Scientist: The starting design is a 126-residue nanobody against an acetyltransferase from Synechococcales, possibly just one domain of it.

Target: MTEQTSQAPSIEELIETITELTAYRERLFDDVVGLGKKLRLSQKKIDATIKEHPELTRIDEILTQLKLQRDTQESQA

Starting design: QVQLVESGGGSVQAGGSLRLSCAASGNISDFGLMGWFRQAPGKEREGVAALRPRDGSTYYADSVKGRFTVSLDNAKNTVYLQMNSLKPEDTALYYCAAPDFGGIGLGLRPLLYSYWGQGTQVTVSA

The predicted pose of the binder on its target:
Amino acid sequence: MTEQTSQAPSIEELIETITELTAYRERLFDDVVGLGKKLRLSQKKIDATIKEHPELTRIDEILTQLKLQRDTQESQA
Amino acid sequence: QVQLVESGGGSVQAGGSLRLSCAASGNISDFGLMGWFRQAPGKEREGVAALRPRDGSTYYADSVKGRFTVSLDNAKNTVYLQMNSLKPEDTALYYCAAPDFGGIGLGLRPLLYSYWGQGTQVTVSA
């Protein structure tokens, strides 16, 4: 039994995951901005909240790794 | 180290029902998401249903909406998939999965799930 065959994503799965995670990030970003405006925070405070947001930060790290993997797989095809 | 064990698979005629169970070795409420996936021969693994343990939110593939229900029993540390009105195209190996603790799970996309069970076979005959 080989686990490696079942763990290798297709390029299509990588692209779809990047697309869906990007859309999720955009919604979360808009929600954070919207809450900041509802609370009447200054733009500087909203920007700091975005920069320090743990989930947005984690999503960006994941997107970077997925995009690198996509680019690597495309160059090897 | 997290172990996920599926059970409840079997053979059933079209129109029948099955209930799958996923028992976890860790505290299930600590996962950000729990997902059910399936893979039919010659096809890619696809998402079926997911549940967020913290608030009980659920997500379903369009192909199973209204027929399948994902649920959680915290006391038994188990996630269930109730499958009603089964069709031959539901035939597949069904997996329970979870992302890493502190990880991001993405609904029904399998790529970000890290822990996987061995799977339980569901066969639906015409």

Numbering is sequential along each chain, not by an antibody scheme. How does the binder sit?

Colleague: Nothing here has been made or assayed; structures and outcomes alike are computed. The binder lays CDR3 against a mostly helical surface. Its I104 rests on target E55, I59 and I62, its L106 on T17, E20 and L21, and its L112 on I62. Binder R109 forms salt bridges with target E13 and E20 and lies against E16. Binder P110 touches target E13, and binder L111 meets P9, L14 and T17. From the framework, E44 hydrogen-bonds to target S10, in a loop. Each trial is compared with the incumbent, the best design so far.

Scientist: Any binding penalty from I104Q+L111W?

Colleague: Yes, a large predicted penalty, so the starting design stays. Binder I104 loses its place on target E55, I59 and I62, and L111 its place on P9, L14 and T17, as the variant has no reliable docking arrangement. Glutamine is polar for a patch of isoleucines, and tryptophan may be too bulky for leucine's spot. Either could be responsible.

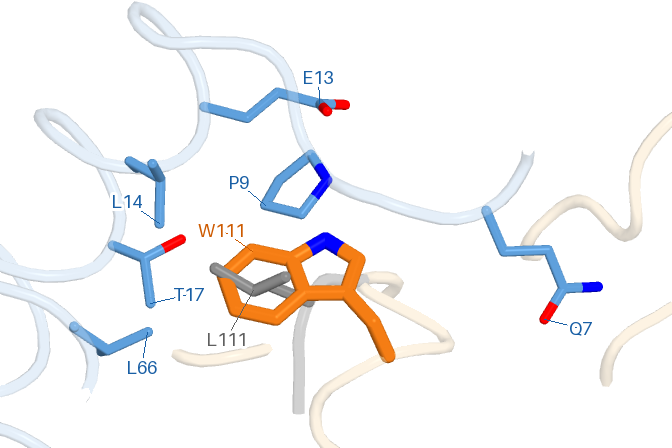
Binder L111W near target Q7, P9, E13, L14, T17 and L66, with the old side chain gray, the new one orange and target residues blue. Throughout, dashed lines are the polar contacts of just the one model drawn; a bond that most other predictions lack is treated as absent in the text.

Scientist: What happens to binding when the binder carries P110Y?

Colleague: It probably improves greatly, and this becomes the incumbent. Tyrosine lies against target E13, as proline does. Elsewhere, binder E44 gains a hydrogen bond to the backbone of target S10, and R109 now touches T17. A broad ring may cover E13 better, or removing proline's backbone constraint may let CDR3 settle differently.

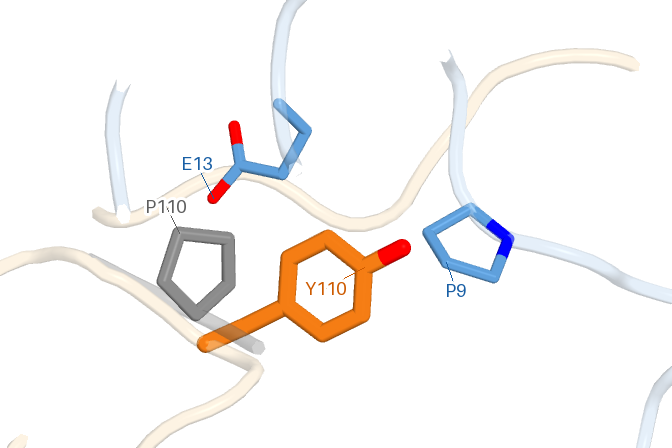
Binder P110Y beside target P9 and E13.

Scientist: Is the G103R+R109Y variant worth pursuing for binding?

Colleague: No, it is predicted to bind far worse, with no trustworthy placement. Binder G103 has no lasting target contact in the incumbent, whereas R109 pairs with target E13 and E20. Tyrosine cannot supply that positive charge. That is a plausible cause, though the arginine at 103 could also disturb the loop.

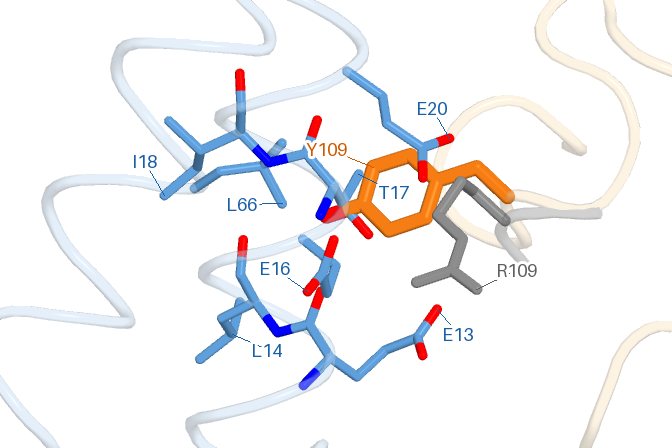
Binder R109Y laid onto the earlier design's pose, with target E13, L14, E16, T17, I18, E20 and L66.

Scientist: Characterise the binding outcome of L111D.

Colleague: Severely impaired binding, by prediction. In the incumbent, binder L111 nestles among target P9, E13, L14 and T17; with aspartate, no dependable complex emerges. A negative charge is probably costly on this largely nonpolar patch, especially beside E13.

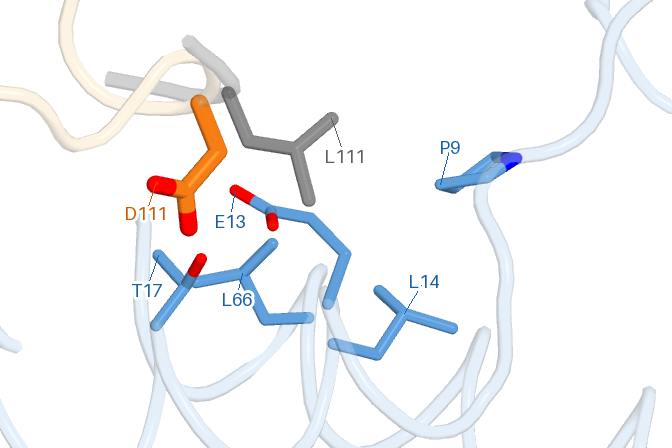
Binder L111D laid onto the earlier design's pose, with target P9, E13, L14, T17 and L66.

Scientist: Judge the F101L+R109S variant: does binding drop?

Colleague: Yes, predicted binding drops steeply, and the docking becomes uncertain. Binder F101 has no consistent target contact at this stage. Serine at 109 is too short and uncharged to replace arginine's salt bridges to target E13 and E20. Suspicion falls there, but leucine at 101 isn't cleared.

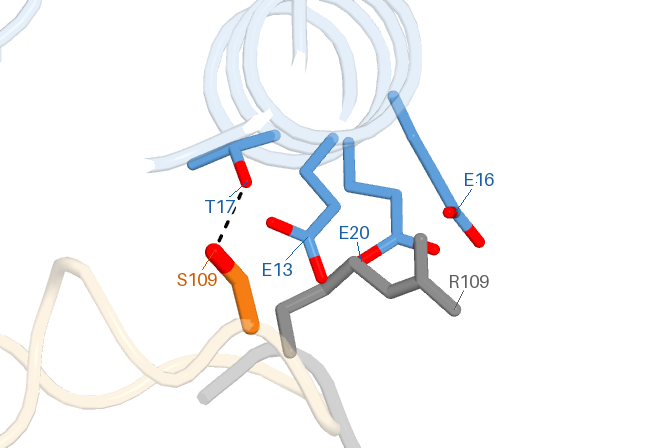
Binder R109S with target E13, E16, T17 and E20.

Scientist: Can L106I+R109G out-bind the incumbent?

Colleague: No, it is expected to fall far short, and it finds no convincing position. Binder L106 now lies on target E20, L21 and Y24, where isoleucine's branch near the backbone could alter the fit. Glycine removes the side chain at 109 altogether. These replacements of R109 all fare badly, which suggests its charge matters, although each comes with another change.

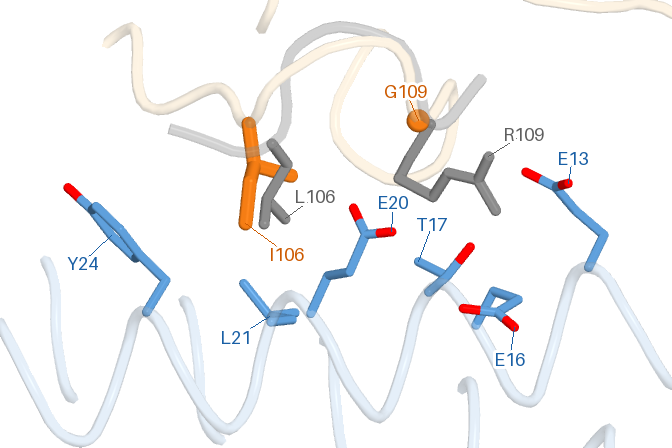
Binder L106I+R109G laid onto the earlier design's pose, with target E13, E16, T17, E20, L21 and Y24.

Scientist: Any binding penalty from Y110F+L112S?

Colleague: Yes, a heavy computed penalty. In the incumbent, binder Y110 touches target E13 and L112 touches T17; the variant can't be placed with any certainty. Phenylalanine keeps the ring without the hydroxyl, while serine gives up leucine's nonpolar surface. Since they change together, this doesn't show that the hydroxyl is needed.

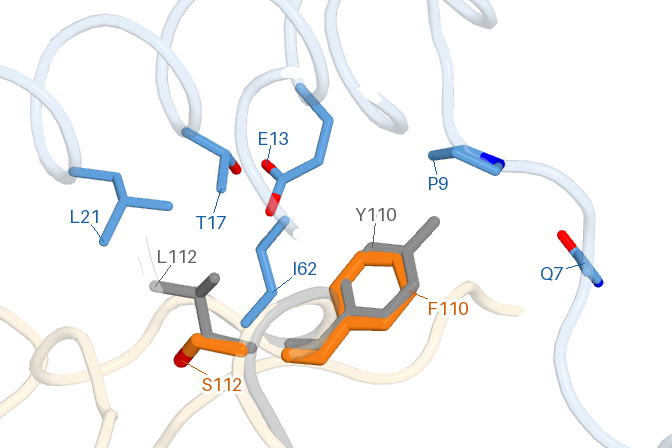
Binder Y110F+L112S with target Q7, P9, E13, T17, L21 and I62.

Scientist: What happens to binding with I104L+Y110E?

Colleague: It probably deteriorates sharply, leaving no well-defined complex. Binder I104 leans on target Y24 in the incumbent, and leucine keeps its greasy character in a different shape. Glutamate at 110 replaces the ring against target E13 with a like charge. Repulsion seems the likelier problem, though it isn't isolated.

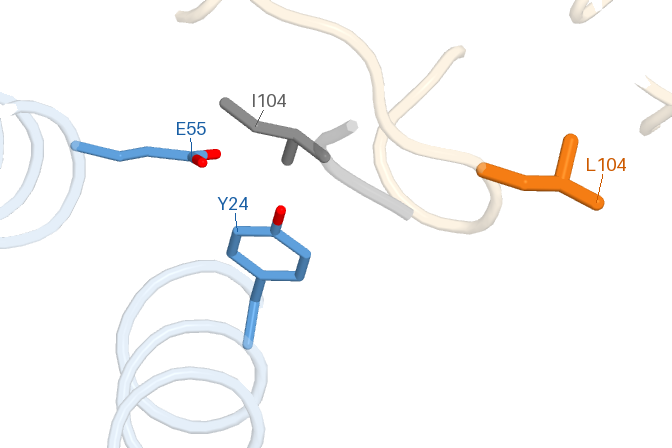
Binder I104L laid onto the earlier design's pose, with target Y24 and E55.

Scientist: Is G102H+Y110E worth pursuing?

Colleague: No, its modelled binding is much worse, again without a reliable docking. Binder G102 has no regular target contact to lose, while Y110 has target E13. The glutamate is common to this trial and the previous one, strengthening the suspicion that acid is a poor substitute for that ring.

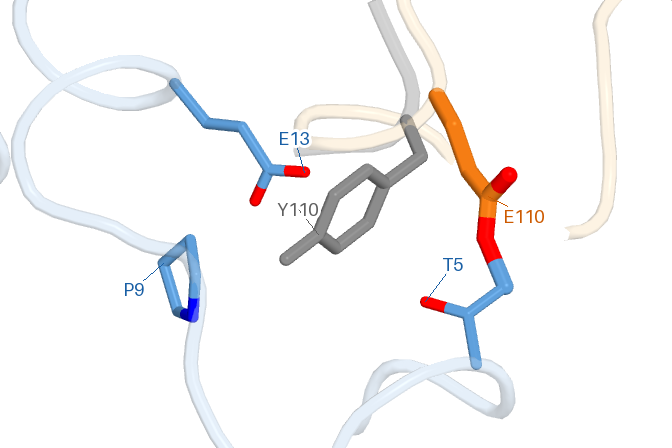
Binder Y110E with target T5, P9 and E13.

Scientist: Characterise the outcome of Y110N.

Colleague: Greatly impaired binding is predicted. The binder's ring on target E13 is gone, and no credible placement remains. This change stands alone and adds no charge, so repulsion isn't needed to spoil position 110. Tyrosine's size or flat surface probably contributes something a small amide cannot.

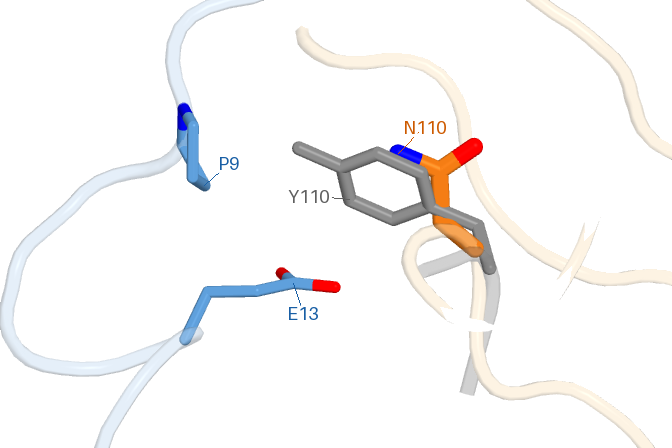
Binder Y110N beside target P9 and E13.

Scientist: Judge L111Y: does binding drop?

Colleague: Yes, it drops a long way in the prediction. Binder L111's contacts with target P9, E13, L14 and T17 give way to an unresolved docking. Tyrosine offers plenty of nonpolar surface, so the site probably selects for shape too. That would also fit the earlier variant with tryptophan here.

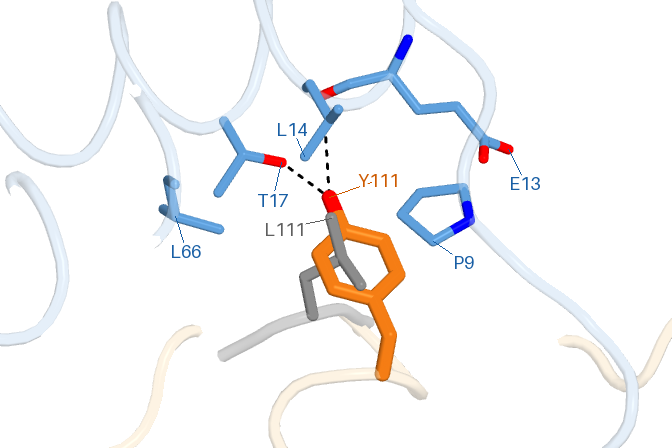
Binder L111Y with target P9, E13, L14, T17 and L66.

Scientist: Can G102Y out-bind the incumbent?

Colleague: No, it roughly ties in predicted binding, so the incumbent stays. Neither glycine nor tyrosine at binder position 102 keeps in touch with the target. The ring seems to be tolerated because it lies clear of the interface, where it adds little.

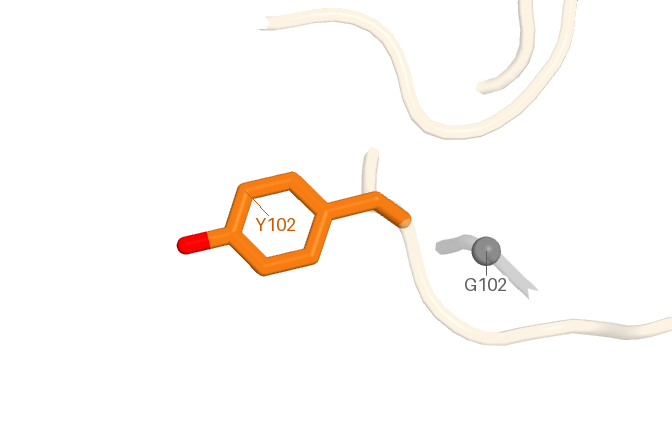
Binder G102Y, with no target residue close enough to be drawn.

Scientist: Any binding penalty from I104V+Y110L?

Colleague: Yes, a large one is predicted. Binder V104 sits on target E55, I59 and I62, whereas the incumbent's isoleucine touches Y24. Binder L110 hydrogen-bonds to target E13 through backbone, in place of tyrosine's packing. Meanwhile binder E44 loses its hydrogen bonds to target S10, and R109 loses touch with E16. The binder appears to shift, and the new contacts apparently don't compensate. Neither change can be singled out.

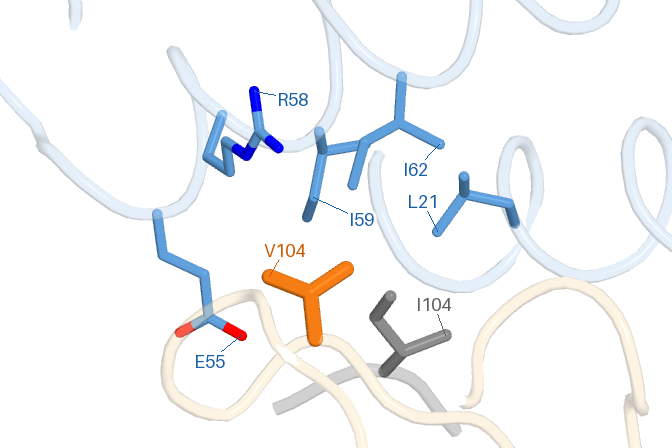
Binder I104V, with the old binder laid onto the new pose, near target L21, E55, R58, I59 and I62.

Scientist: What happens to binding with G103V+G105E?

Colleague: It probably improves, and both changes enter the incumbent. Neither binder glycine has a persistent target contact. Now V103 rests on target Y24, E105 just grazes E20, and binder F101 gains contact with L21. Valine against an aromatic ring is a sensible nonpolar match, and replacing glycines may stiffen the loop. Glutamate near glutamate offers no obvious benefit, but the two changes aren't separated.

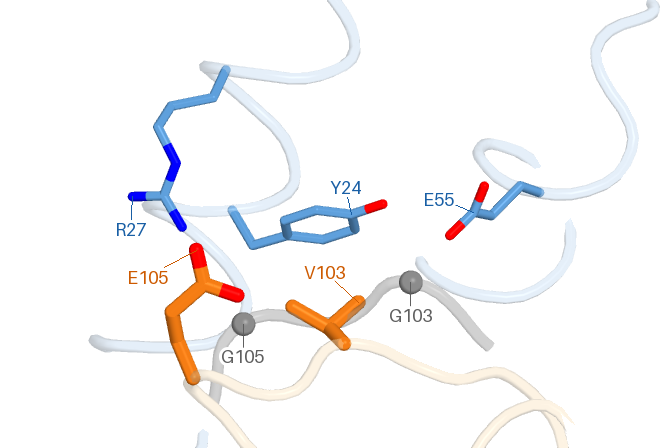
Binder G103V+G105E with target Y24, R27 and E55.

Scientist: Is F101M+L111I worth pursuing?

Colleague: No, it is expected to bind far worse. Binder F101 now lies on target L21, I59 and I62; methionine keeps the isoleucines but misses L21. At binder 111, isoleucine keeps target P9, E13 and L14 but loses T17 and L66. Binder Y110 picks up target P9, yet L106 leaves Y24 and E44 leaves E13. Both replacements are hydrophobic, so poorer shape and reach are the likely trouble, at one position or both.

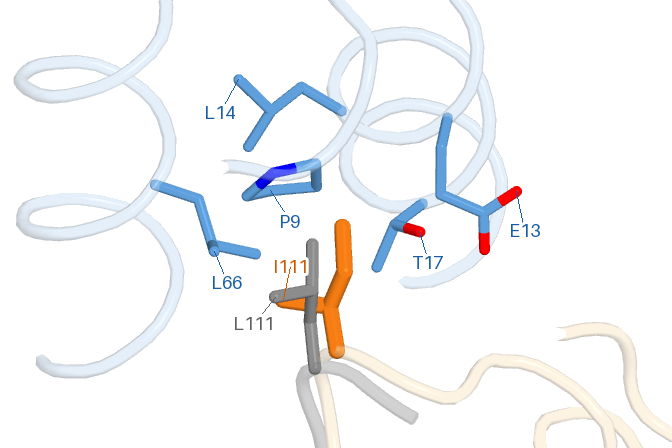
Binder L111I with target P9, E13, L14, T17 and L66.

Scientist: Characterise the outcome of G32P+F101W.

Colleague: Improved binding is predicted, and the pair is kept. Binder W101 retains target L21, I59 and I62, extends to Y24, E55 and R58, and hydrogen-bonds to E55. Its larger ring system brings both nonpolar area and an NH donor, suiting a greasy patch with an acidic edge. Binder E44 loses some packing on target S10. Position 32, in CDR1, makes no sustained target contact as glycine or proline. Tryptophan is the more evident explanation, but proline could help indirectly.

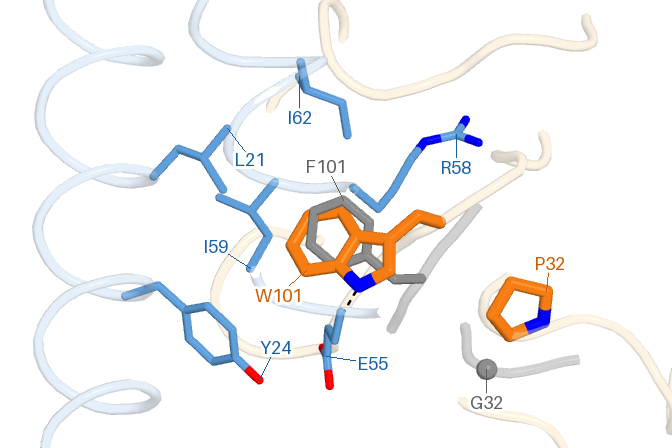
Binder G32P+F101W with target L21, Y24, E55, R58, I59 and I62.

Scientist: Which design comes out best overall?

Colleague: The one carrying G32P+F101W+G103V+G105E+P110Y. Its predicted binding is far better than the starting design's, and its interface is modelled with confidence.

Final design: QVQLVESGGGSVQAGGSLRLSCAASGNISDFPLMGWFRQAPGKEREGVAALRPRDGSTYYADSVKGRFTVSLDNAKNTVYLQMNSLKPEDTALYYCAAPDWGVIELGLRYLLYSYWGQGTQVTVSA

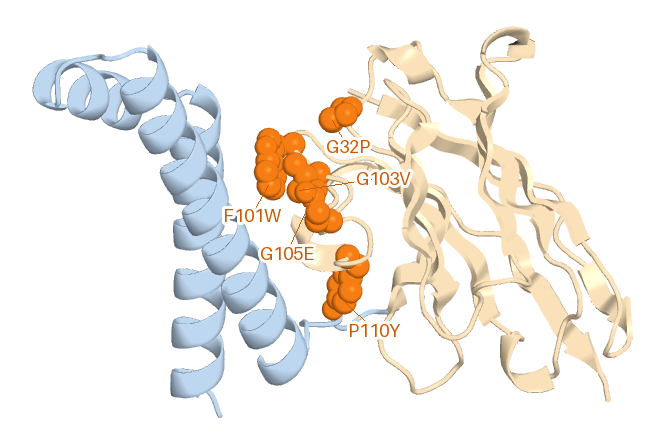
The whole final complex, with the target pale blue, the binder pale orange and side chains that differ from the start as orange spheres.

Scientist: So what does this target want from a binder?

Colleague: The predictions favor a CDR3 that combines closely fitted nonpolar side chains with a well-placed positive charge. Binder R109 supplies the charge, bridging target E13, E16 and E20 in the final design. The best-supported choices, from single changes, are tyrosine at binder 110 against target E13, and leucine at 111 among target P9, E13, L14, T17 and L66.

Paired changes favor tryptophan at binder 101, spanning target L21, Y24, I59 and I62 with a hydrogen bond to E55, and valine at 103 on Y24. Binder L106 covers target E20, L21 and Y24, and L112 touches T17. Framework E44 hydrogen-bonds to target S10, despite its like charge close to E13.

The predictions argue against aspartate or tyrosine at binder 111 and asparagine at 110. Less directly, they argue against acid at 110, removing R109, and assuming that similar hydrophobic residues are interchangeable. Added bulk at binder 102, clear of the target, brings no predicted gain.